How can a small protein grip a site made largely of β-strands, where backbone groups need hydrogen-bond partners, nonpolar side chains need cover, and acidic and basic residues sit side by side? This is the problem posed by the sugar lactone lactonase YvrE from Rhizobium.

The target sequence, which may be one domain of the protein: MPRDHRFNDGKVSPERRLWGGTIDTSDHPSETAGLYKLDDNNLELVESGYENANGKAWSADGTIMYYADTARSTIWQYDYDPQSGKLSGKREFVTVDNGNPDGLCADDRKRVYAAISGGARIDVFEPDGQRIAVVALPVPNPKSCTFAPG

The starting design, a 67-residue minibinder: MDSYYILILDDPDDAEELTEEEVEEAEEDADGDYEVLYVHDDDDGEYQAVIYVDKDNDDFLYARWLP

Backbone model:
């Protein structure tokens, strides 16, 4: 990890790997922030080219990882191998408007929830990317969402 | 006292706020099948949204805030 980058957030995958991102703290931020995972005390750069590496969520069966690219208003999805922690098959899940996706979570019904900062809402998506619900919020900038363990 | 929120199914233009009477009816219909979503805002406020979902067919019923 470059010295002028800082680890921004962390989230634990279903198989108990720590994932996080970095933010460029230099005077001229660029798209060099990255998505990292910690695997047996090894910090591995998985993907770079972001300004702010934010929301992360996995499907309940651990086979899909979702990743919020807040600056591009896009949620990406990847095939995820929980045995190795490897990502493949990066493709767009959704692009949102009237705000930017930040924190993500997923439920055991295969749905993805996205806090839409600047949009005062949580968007709810089916696995095919169809938005099936909007939970409008009394706050303009939701930053994260997570389910209580049940 | 509680503020809360509307589920849009199929059409975002159909979003509406529920009245307190509609909330009470929906809570009775859900019969206690719900999930709690914790939401933080950019001012470090913590909020809880209760989301009522029919667990048999995954239909959303409604969501509301808890104080």
């Amino acid at each position: 990890m470059p010295r002028d980058h800082r680890f921004n957030d962390g989230k634990v995958s279903p198989e108990r790997r720590l994932w996080g991102g970095t933010i460029d703290t230099s005077d001229h931020p660029s798209e060099t922030a990255g998505l990292y995972k910690l695997d047996d005390n090894n910090l591995e750069l998985v993907e770079s080219g972001y300004e702010n590496a934010n929301g992360k969520a996995w499907s309940a069966d651990g086979t899909i990882m979702y990743y919020a690219d807040t600056a591009r208003s896009t949620i990406w999805q990847y095939d995820y191998d929980p045995q190795s922690g490897k990502l493949s098959g990066k493709r767009e899940f959704v692009t949102v408007d009237n705000g930017n996706p930040d924190g993500l979570c997923a439920d055991d019904r295969k749905r993805v929830y996205a806090a839409i900062s600047g949009g005062a809402r949580i968007d709810v998506f089916e696995p095919d990317g169809q938005r099936i619900a909007v939970v409008a919020l009394p706050v303009p900038n939701p930053k994260s969402c997570t389910f209580a363990p049940g | 006292m509680d503020s809360y929120y509307i589920l849009i199914l199929d059409d975002p233009d159909d979003a509406e706020e529920l009245t307190e009477e509609e909330v009470e009816e929906a809570e009775e219909d859900a019969d206690g099948d719900y999930e709690v979503l914790y939401v933080h805002d950019d001012d470090d406020g913590e909020y809880q949204a209760v989301i009522y979902v029919d667990k048999d067919n995954d239909d959303f019923l409604y969501a509301r805030w808890l104080p």

Every structure and binding effect described here comes from computational prediction, and nothing has been measured. Each trial applies script-chosen edits to the best design so far, called the reference. Edited residues always belong to the binder.

At the outset, the binder's second strand pairs with the target backbone between K143 and A148, while its first strand lies against target A133 and A136.

## Trial 1: A longer side chain on strand 4

Q: Binder A63 rests on target V135. What does A63->M do?

A: The edit is predicted to be neutral. Methionine keeps the contact with V135 and reaches target L137, but binder I51 loses its packing against target Y113. The gain and loss may cancel, and the reference stays.

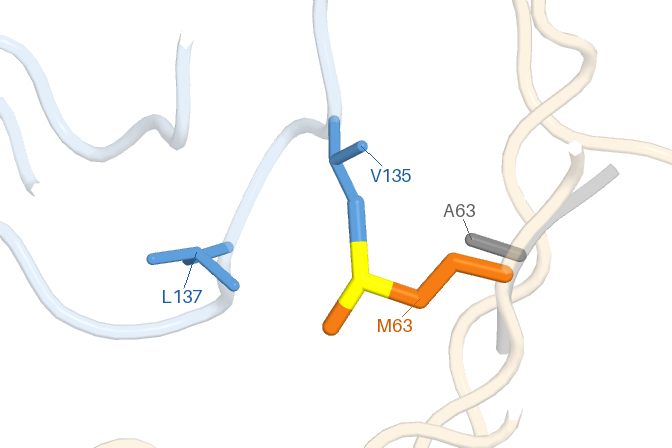
A63->M beside target V135 and L137, with the old side chain gray, the new one orange and target residues blue. In every panel, a dashed line is a polar contact in that particular model; the text follows the consensus of the predictions, so the two can differ.

## Trial 2: Threonine and phenylalanine on strand 2

Q: How do E35->T and L37->F fare together?

A: They are predicted to be deleterious. In the reference, binder E35 forms a salt bridge with target R109, and L37 nestles among target I122, C145, T146 and F147. The variant cannot be placed reliably, so its contacts are unknown. The missing charge or the bulkier ring could be responsible.

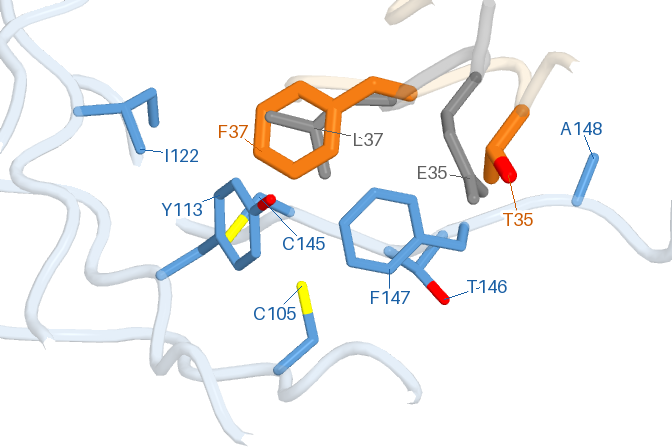
L37->F and E35->T, with target residues including Y113, I122, C145 and F147.

## Trial 3: Trading polarity

Q: What follows from D10->I in a loop and Y38->N on strand 2?

A: The predicted effect is negative, and no dependable binding position emerges. Binder D10 only grazes target I132, whereas Y38 bonds to the backbone of target T146 and covers A148. Asparagine is smaller and less suited to strands than tyrosine, which may unsettle this pairing, although the loop edit could also contribute.

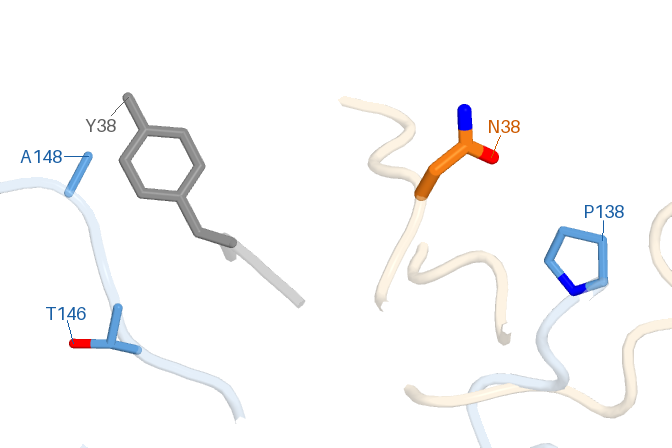
Y38->N laid onto the reference pose, with target P138, T146 and A148.

## Trial 4: Nonpolar exchanges

Q: L7->M, L37->F and V53->A change shape while staying nonpolar. How does the design respond?

A: The set is predicted to impair binding, leaving the binder's placement uncertain. Beforehand, binder L7 on strand 1 touches target A133, and V53 on strand 3 brushes target R109 and R111. L37->F is shared with trial 2, which casts suspicion on the ring without isolating it.

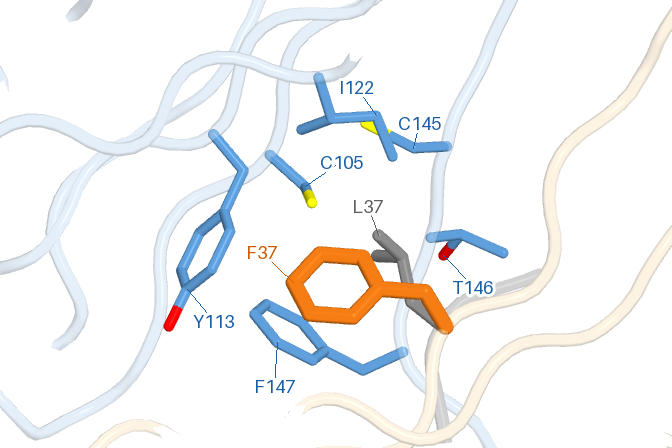
L37->F among target C105, Y113, I122, C145, T146 and F147.

## Trial 5: Aromatics and an acid

Q: What about I8->W, L37->Y and Y38->E?

A: The modelled interface deteriorates, with no trustworthy pose to inspect. In the reference, binder I8 and Y38 make backbone hydrogen bonds to target A133 and T146, respectively. New side chains can in principle keep such bonds, but added bulk or charge may hold the chains apart.

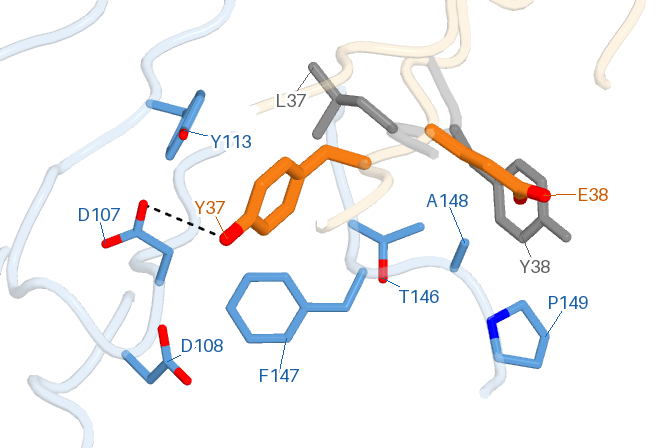
L37->Y and Y38->E, with target residues including Y113, T146, F147 and A148.

## Trial 6: Edits across three strands

Q: What is the effect of Y5->H, V39->N and D44->E?

A: The combination is predicted to be deleterious. Before the edits, binder Y5 leans on target A136, V39 on target I122, and D44 pairs with target K143. Afterwards the arrangement is too uncertain to read. A polar amide facing the nonpolar I122 is one plausible cause.

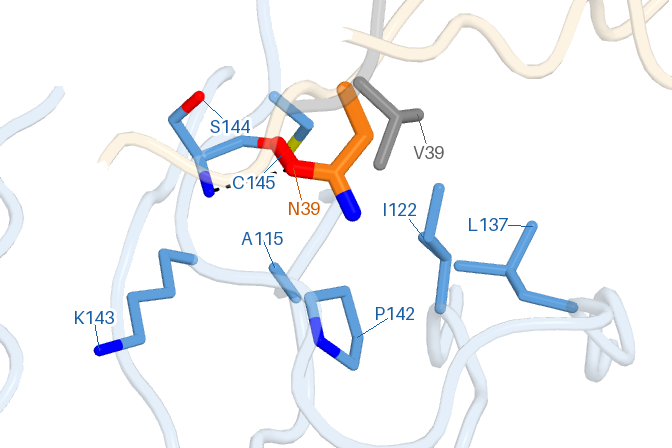
V39->N, with target residues including I122, L137, P142 and C145.

## Trial 7: Relocating acids

Q: How does the binder take I8->E, L37->D and D41->G?

A: These edits are predicted to impair binding, and no convincing complex results. Aspartate would put a charge in leucine's largely nonpolar surroundings. Glycine removes the side chain that rests on target V139 and may loosen strand 2. Neither effect can be separated from that of the new loop glutamate.

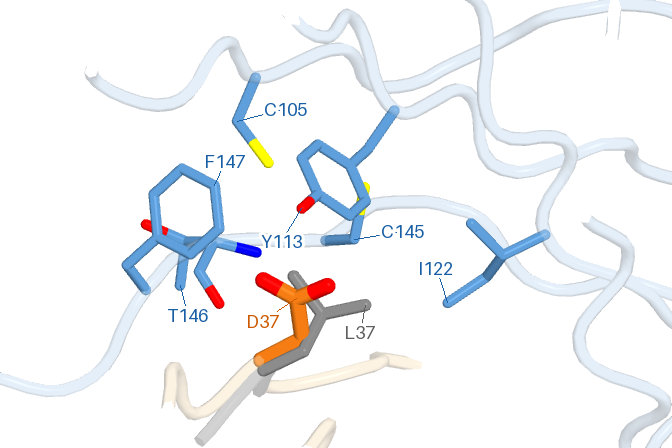
L37->D among target C105, Y113, I122, C145, T146 and F147.

## Trial 8: A loop aromatic

Q: Binder F60 lies against target R111, Y113, V124, I132 and A133. What happens with F60->M?

A: The predicted effect is neutral, so phenylalanine stays. Methionine makes no lasting target contact, and binder D59 comes near the similarly charged target E126. Both look unfavorable, so the contacts do not explain this result.

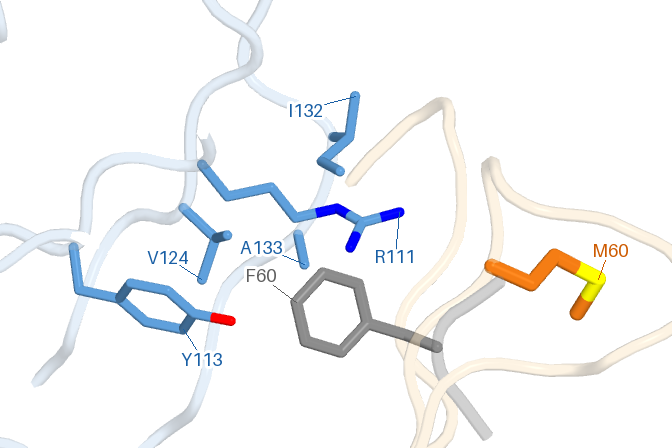
F60->M with target R111, Y113, V124, I132 and A133.

## Trial 9: The turn after strand 2

Q: Does D42->H change anything?

A: It is predicted to be neutral and is not retained. Histidine keeps the backbone bond to target N141, trades the other hydrogen bond to N141 for one to target D102, and touches target K143. Meanwhile, binder D44 loses its salt bridge to K143, perhaps offsetting the gains.

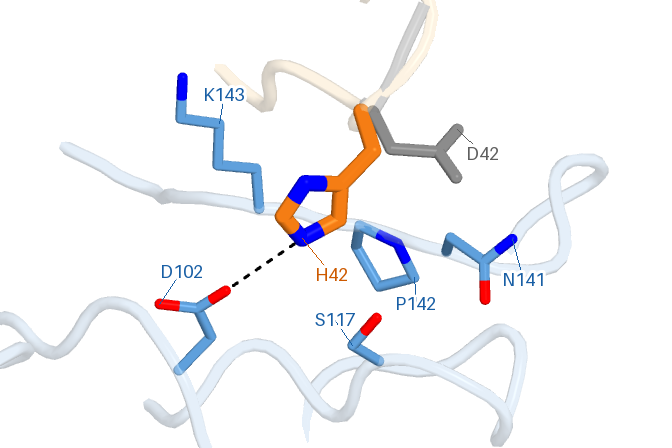
D42->H with target D102, S117, N141, P142 and K143.

## Trial 10: Neighbors on strand 2

Q: What comes of V36->A with L37->N?

A: The modelled interface deteriorates, and the new contacts cannot be assigned. Binder V36 originally covers target A148 and bonds to its backbone, while L37 meets the patch around target F147. Both replacements offer less nonpolar surface and favor strands less, which may weaken the pairing.

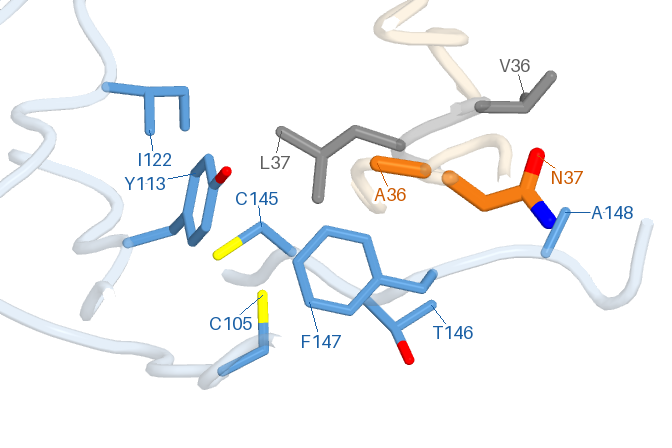
L37->N and V36->A, with target residues including I122, F147 and A148.

## Trial 11: Glutamine and proline on strand 1

Q: How do Y5->Q and L7->P compare with the reference?

A: Predicted binding is about unchanged, and the starting design remains the reference. Binder Q5 gives up tyrosine's contact with target A136, and P7 merely skims target V134 where leucine lay on A133. The original side chains appear to contribute little.

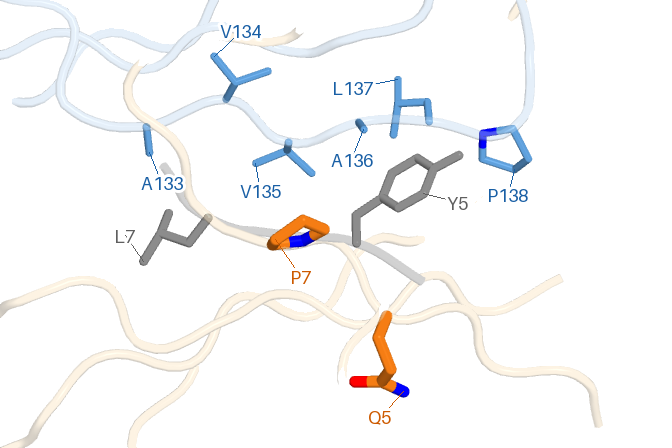
L7->P and Y5->Q beside the target stretch from A133 to P138.

## Trial 12: Polar residues around strand 1

Q: What do I6->Q and L9->S do?

A: They are predicted to be beneficial, and both enter the reference. The old residues make only glancing contact. Now binder Q6 packs against target A136 and hydrogen-bonds to its backbone, while S9, in the adjoining loop, pairs backbone to backbone with target V134. Together these bonds seem to outweigh the loss of binder E35's salt bridge to target R109.

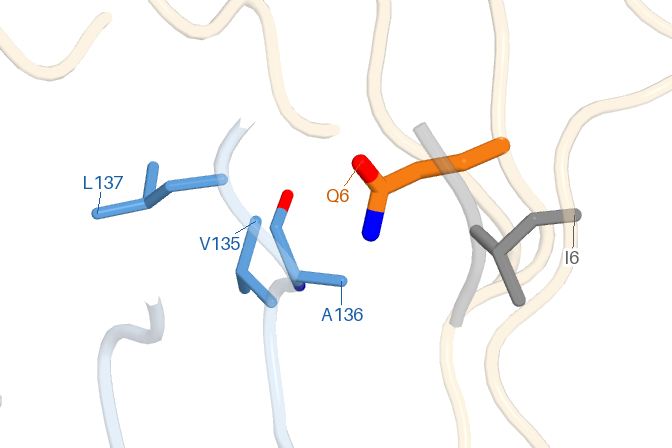
I6->Q with target V135, A136 and L137, the earlier binder laid onto the new pose.

## Trial 13: A smaller side chain on strand 4

Q: Binder W65 covers target L137 and P138. What does W65->I bring?

A: The modelled interface improves greatly, and the edit is carried forward. Isoleucine touches only P138, but binder Y47 now reaches that proline too, and binder E35 regains its bridge to target R109. A compact, strand-favoring side chain may let the whole binder settle more comfortably.

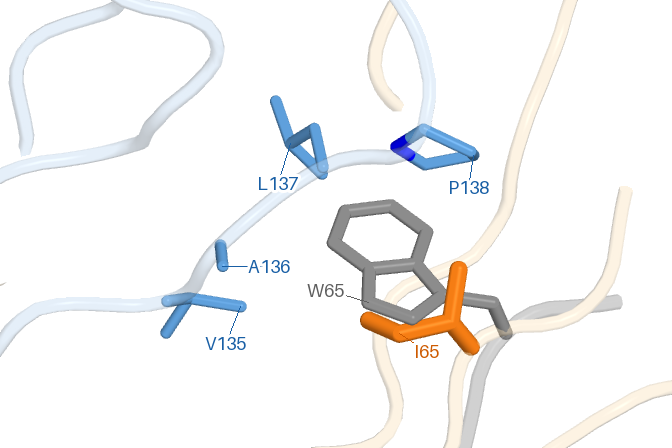
W65->I with target V135, A136, L137 and P138.

## Trial 14: An acid at position 34

Q: Binder Y34, on strand 2, has no persistent target contact. Does Y34->E matter?

A: Its predicted effect is negative, so tyrosine stays. Glutamate makes no stable contact either. Elsewhere, binder E35 loses its packing on target F147, and binder P12 gains contact with target R121. The cause is probably indirect, perhaps a less stable strand with acids at 33, 34 and 35.

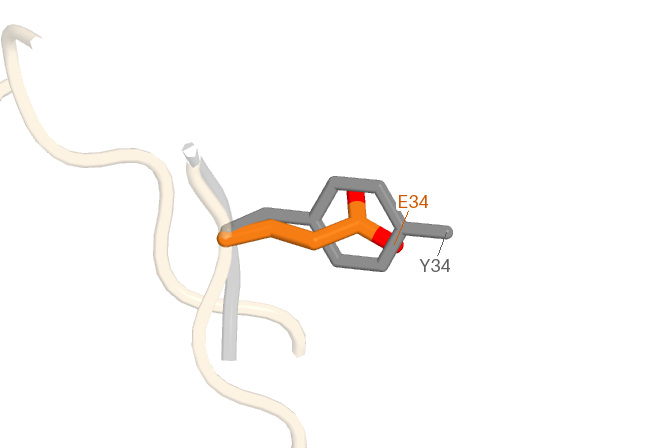
Y34->E, with no target residue close enough to be drawn.

## Trial 15: A proline and a charge reversal

Q: What results from D10->P with E35->R?

A: The pair is predicted to be deleterious and is dropped. Binder P10 preserves the backbone bond to target R131 and the contact with I132. Binder R35 forms salt bridges with target D107 and D108, but faces a like charge in R109, glutamate's former partner. That repulsion or proline's rigidity could be the cost; the contacts do not settle it.

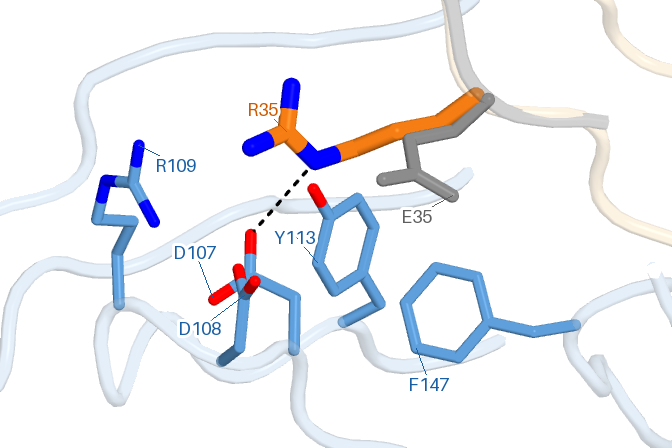
E35->R with target D107, D108, R109, Y113 and F147.

## Trial 16: Along strand 2

Q: And if E35->R comes with D33->Y and H40->T?

A: This set is predicted to improve binding and becomes the reference. Binder R35 again bridges target D107 and D108, while Y33 surrenders aspartate's salt bridge to target R109. Binder T40 keeps the backbone bonds to target K143 and S144 and adds a hydrogen bond to S144. Tyrosine and threonine also suit strands. Since trial 15 shares the arginine, the accompanying edits probably make the difference.

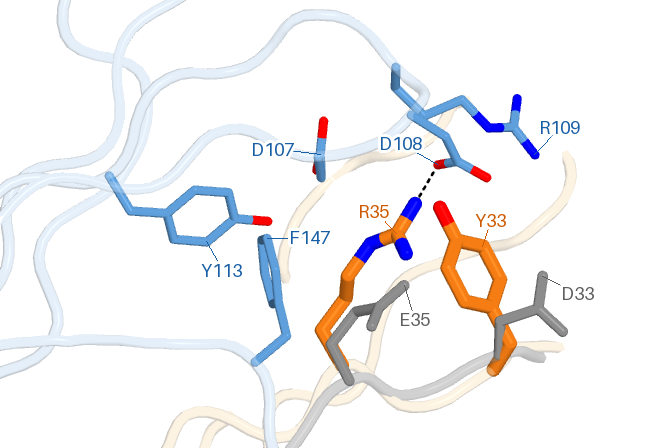
E35->R and D33->Y with target D107, D108, R109, Y113 and F147.

## Trial 17: Amides and an alanine

Q: Where do D11->N, R35->Q and L37->A lead?

A: They are predicted to be strongly deleterious and are discarded. Binder position 11 stays marginal to the interface. Q35 touches target F147 but lacks the salt bridges to target D107 and D108. Binder L37 by now rests on target Y113 and F147, and alanine reaches only F147. Losing charge pairing and nonpolar cover together plausibly explains the size of the effect.

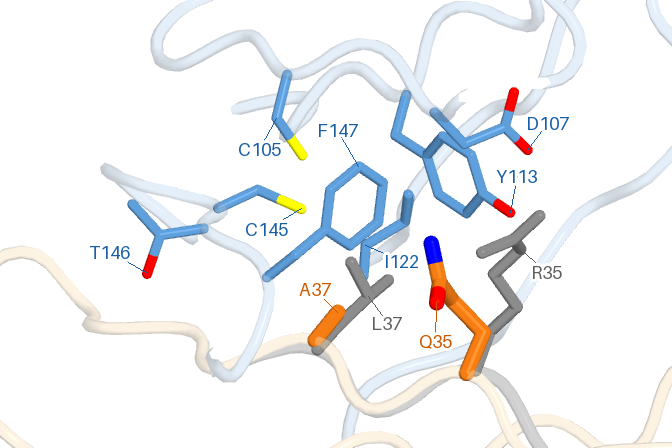
R35->Q and L37->A, with target residues including D107, Y113 and F147.

## What the target asks of a binder

The best design overall comes from trial 16 and is predicted to bind far better than the start. It carries I6->Q, L9->S, D33->Y, E35->R, H40->T and W65->I.

Its sequence: MDSYYQLISDDPDDAEELTEEEVEEAEEDADGYYRVLYVTDDDDGEYQAVIYVDKDNDDFLYARILP

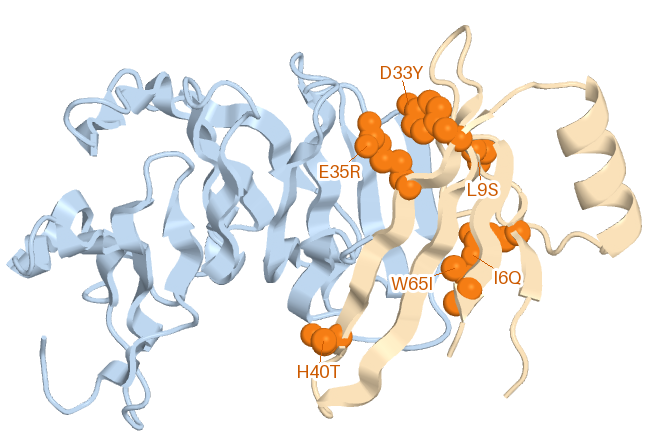
The whole final complex, with the target pale blue, the binder pale orange and side chains that differ from the start as orange spheres.

The predictions favor a binder that satisfies the target's backbone. Binder V36, Y38, T40 and D42 pair along target N141 to A148, and strand-friendly side chains appear to suit positions 36 to 40. Binder Q6 and S9, favored as a pair, add a second hold at target A136 and V134.

For nonpolar cover, the predictions favor medium-sized aliphatic residues: binder L37 against target Y113 and F147, V39 against I122, and I65 against P138. Isoleucine in place of tryptophan at 65 is the only gain traced to a single edit. Arginine at binder 35 complements target D107 and D108, but is favored only in the company of Y33 and T40. Binder positions 5, 7, 42, 60 and 63 tolerate the replacements tried in the starting design.

The predictions argue against glutamate at binder 34 and against aromatic, polar, charged or very small replacements for L37. They also disfavor variants with asparagine or glutamate at 38, or asparagine at 39. Those three positions are never edited alone, so the warnings for 37 to 39 are inferences, with the most consistent support for keeping leucine at 37.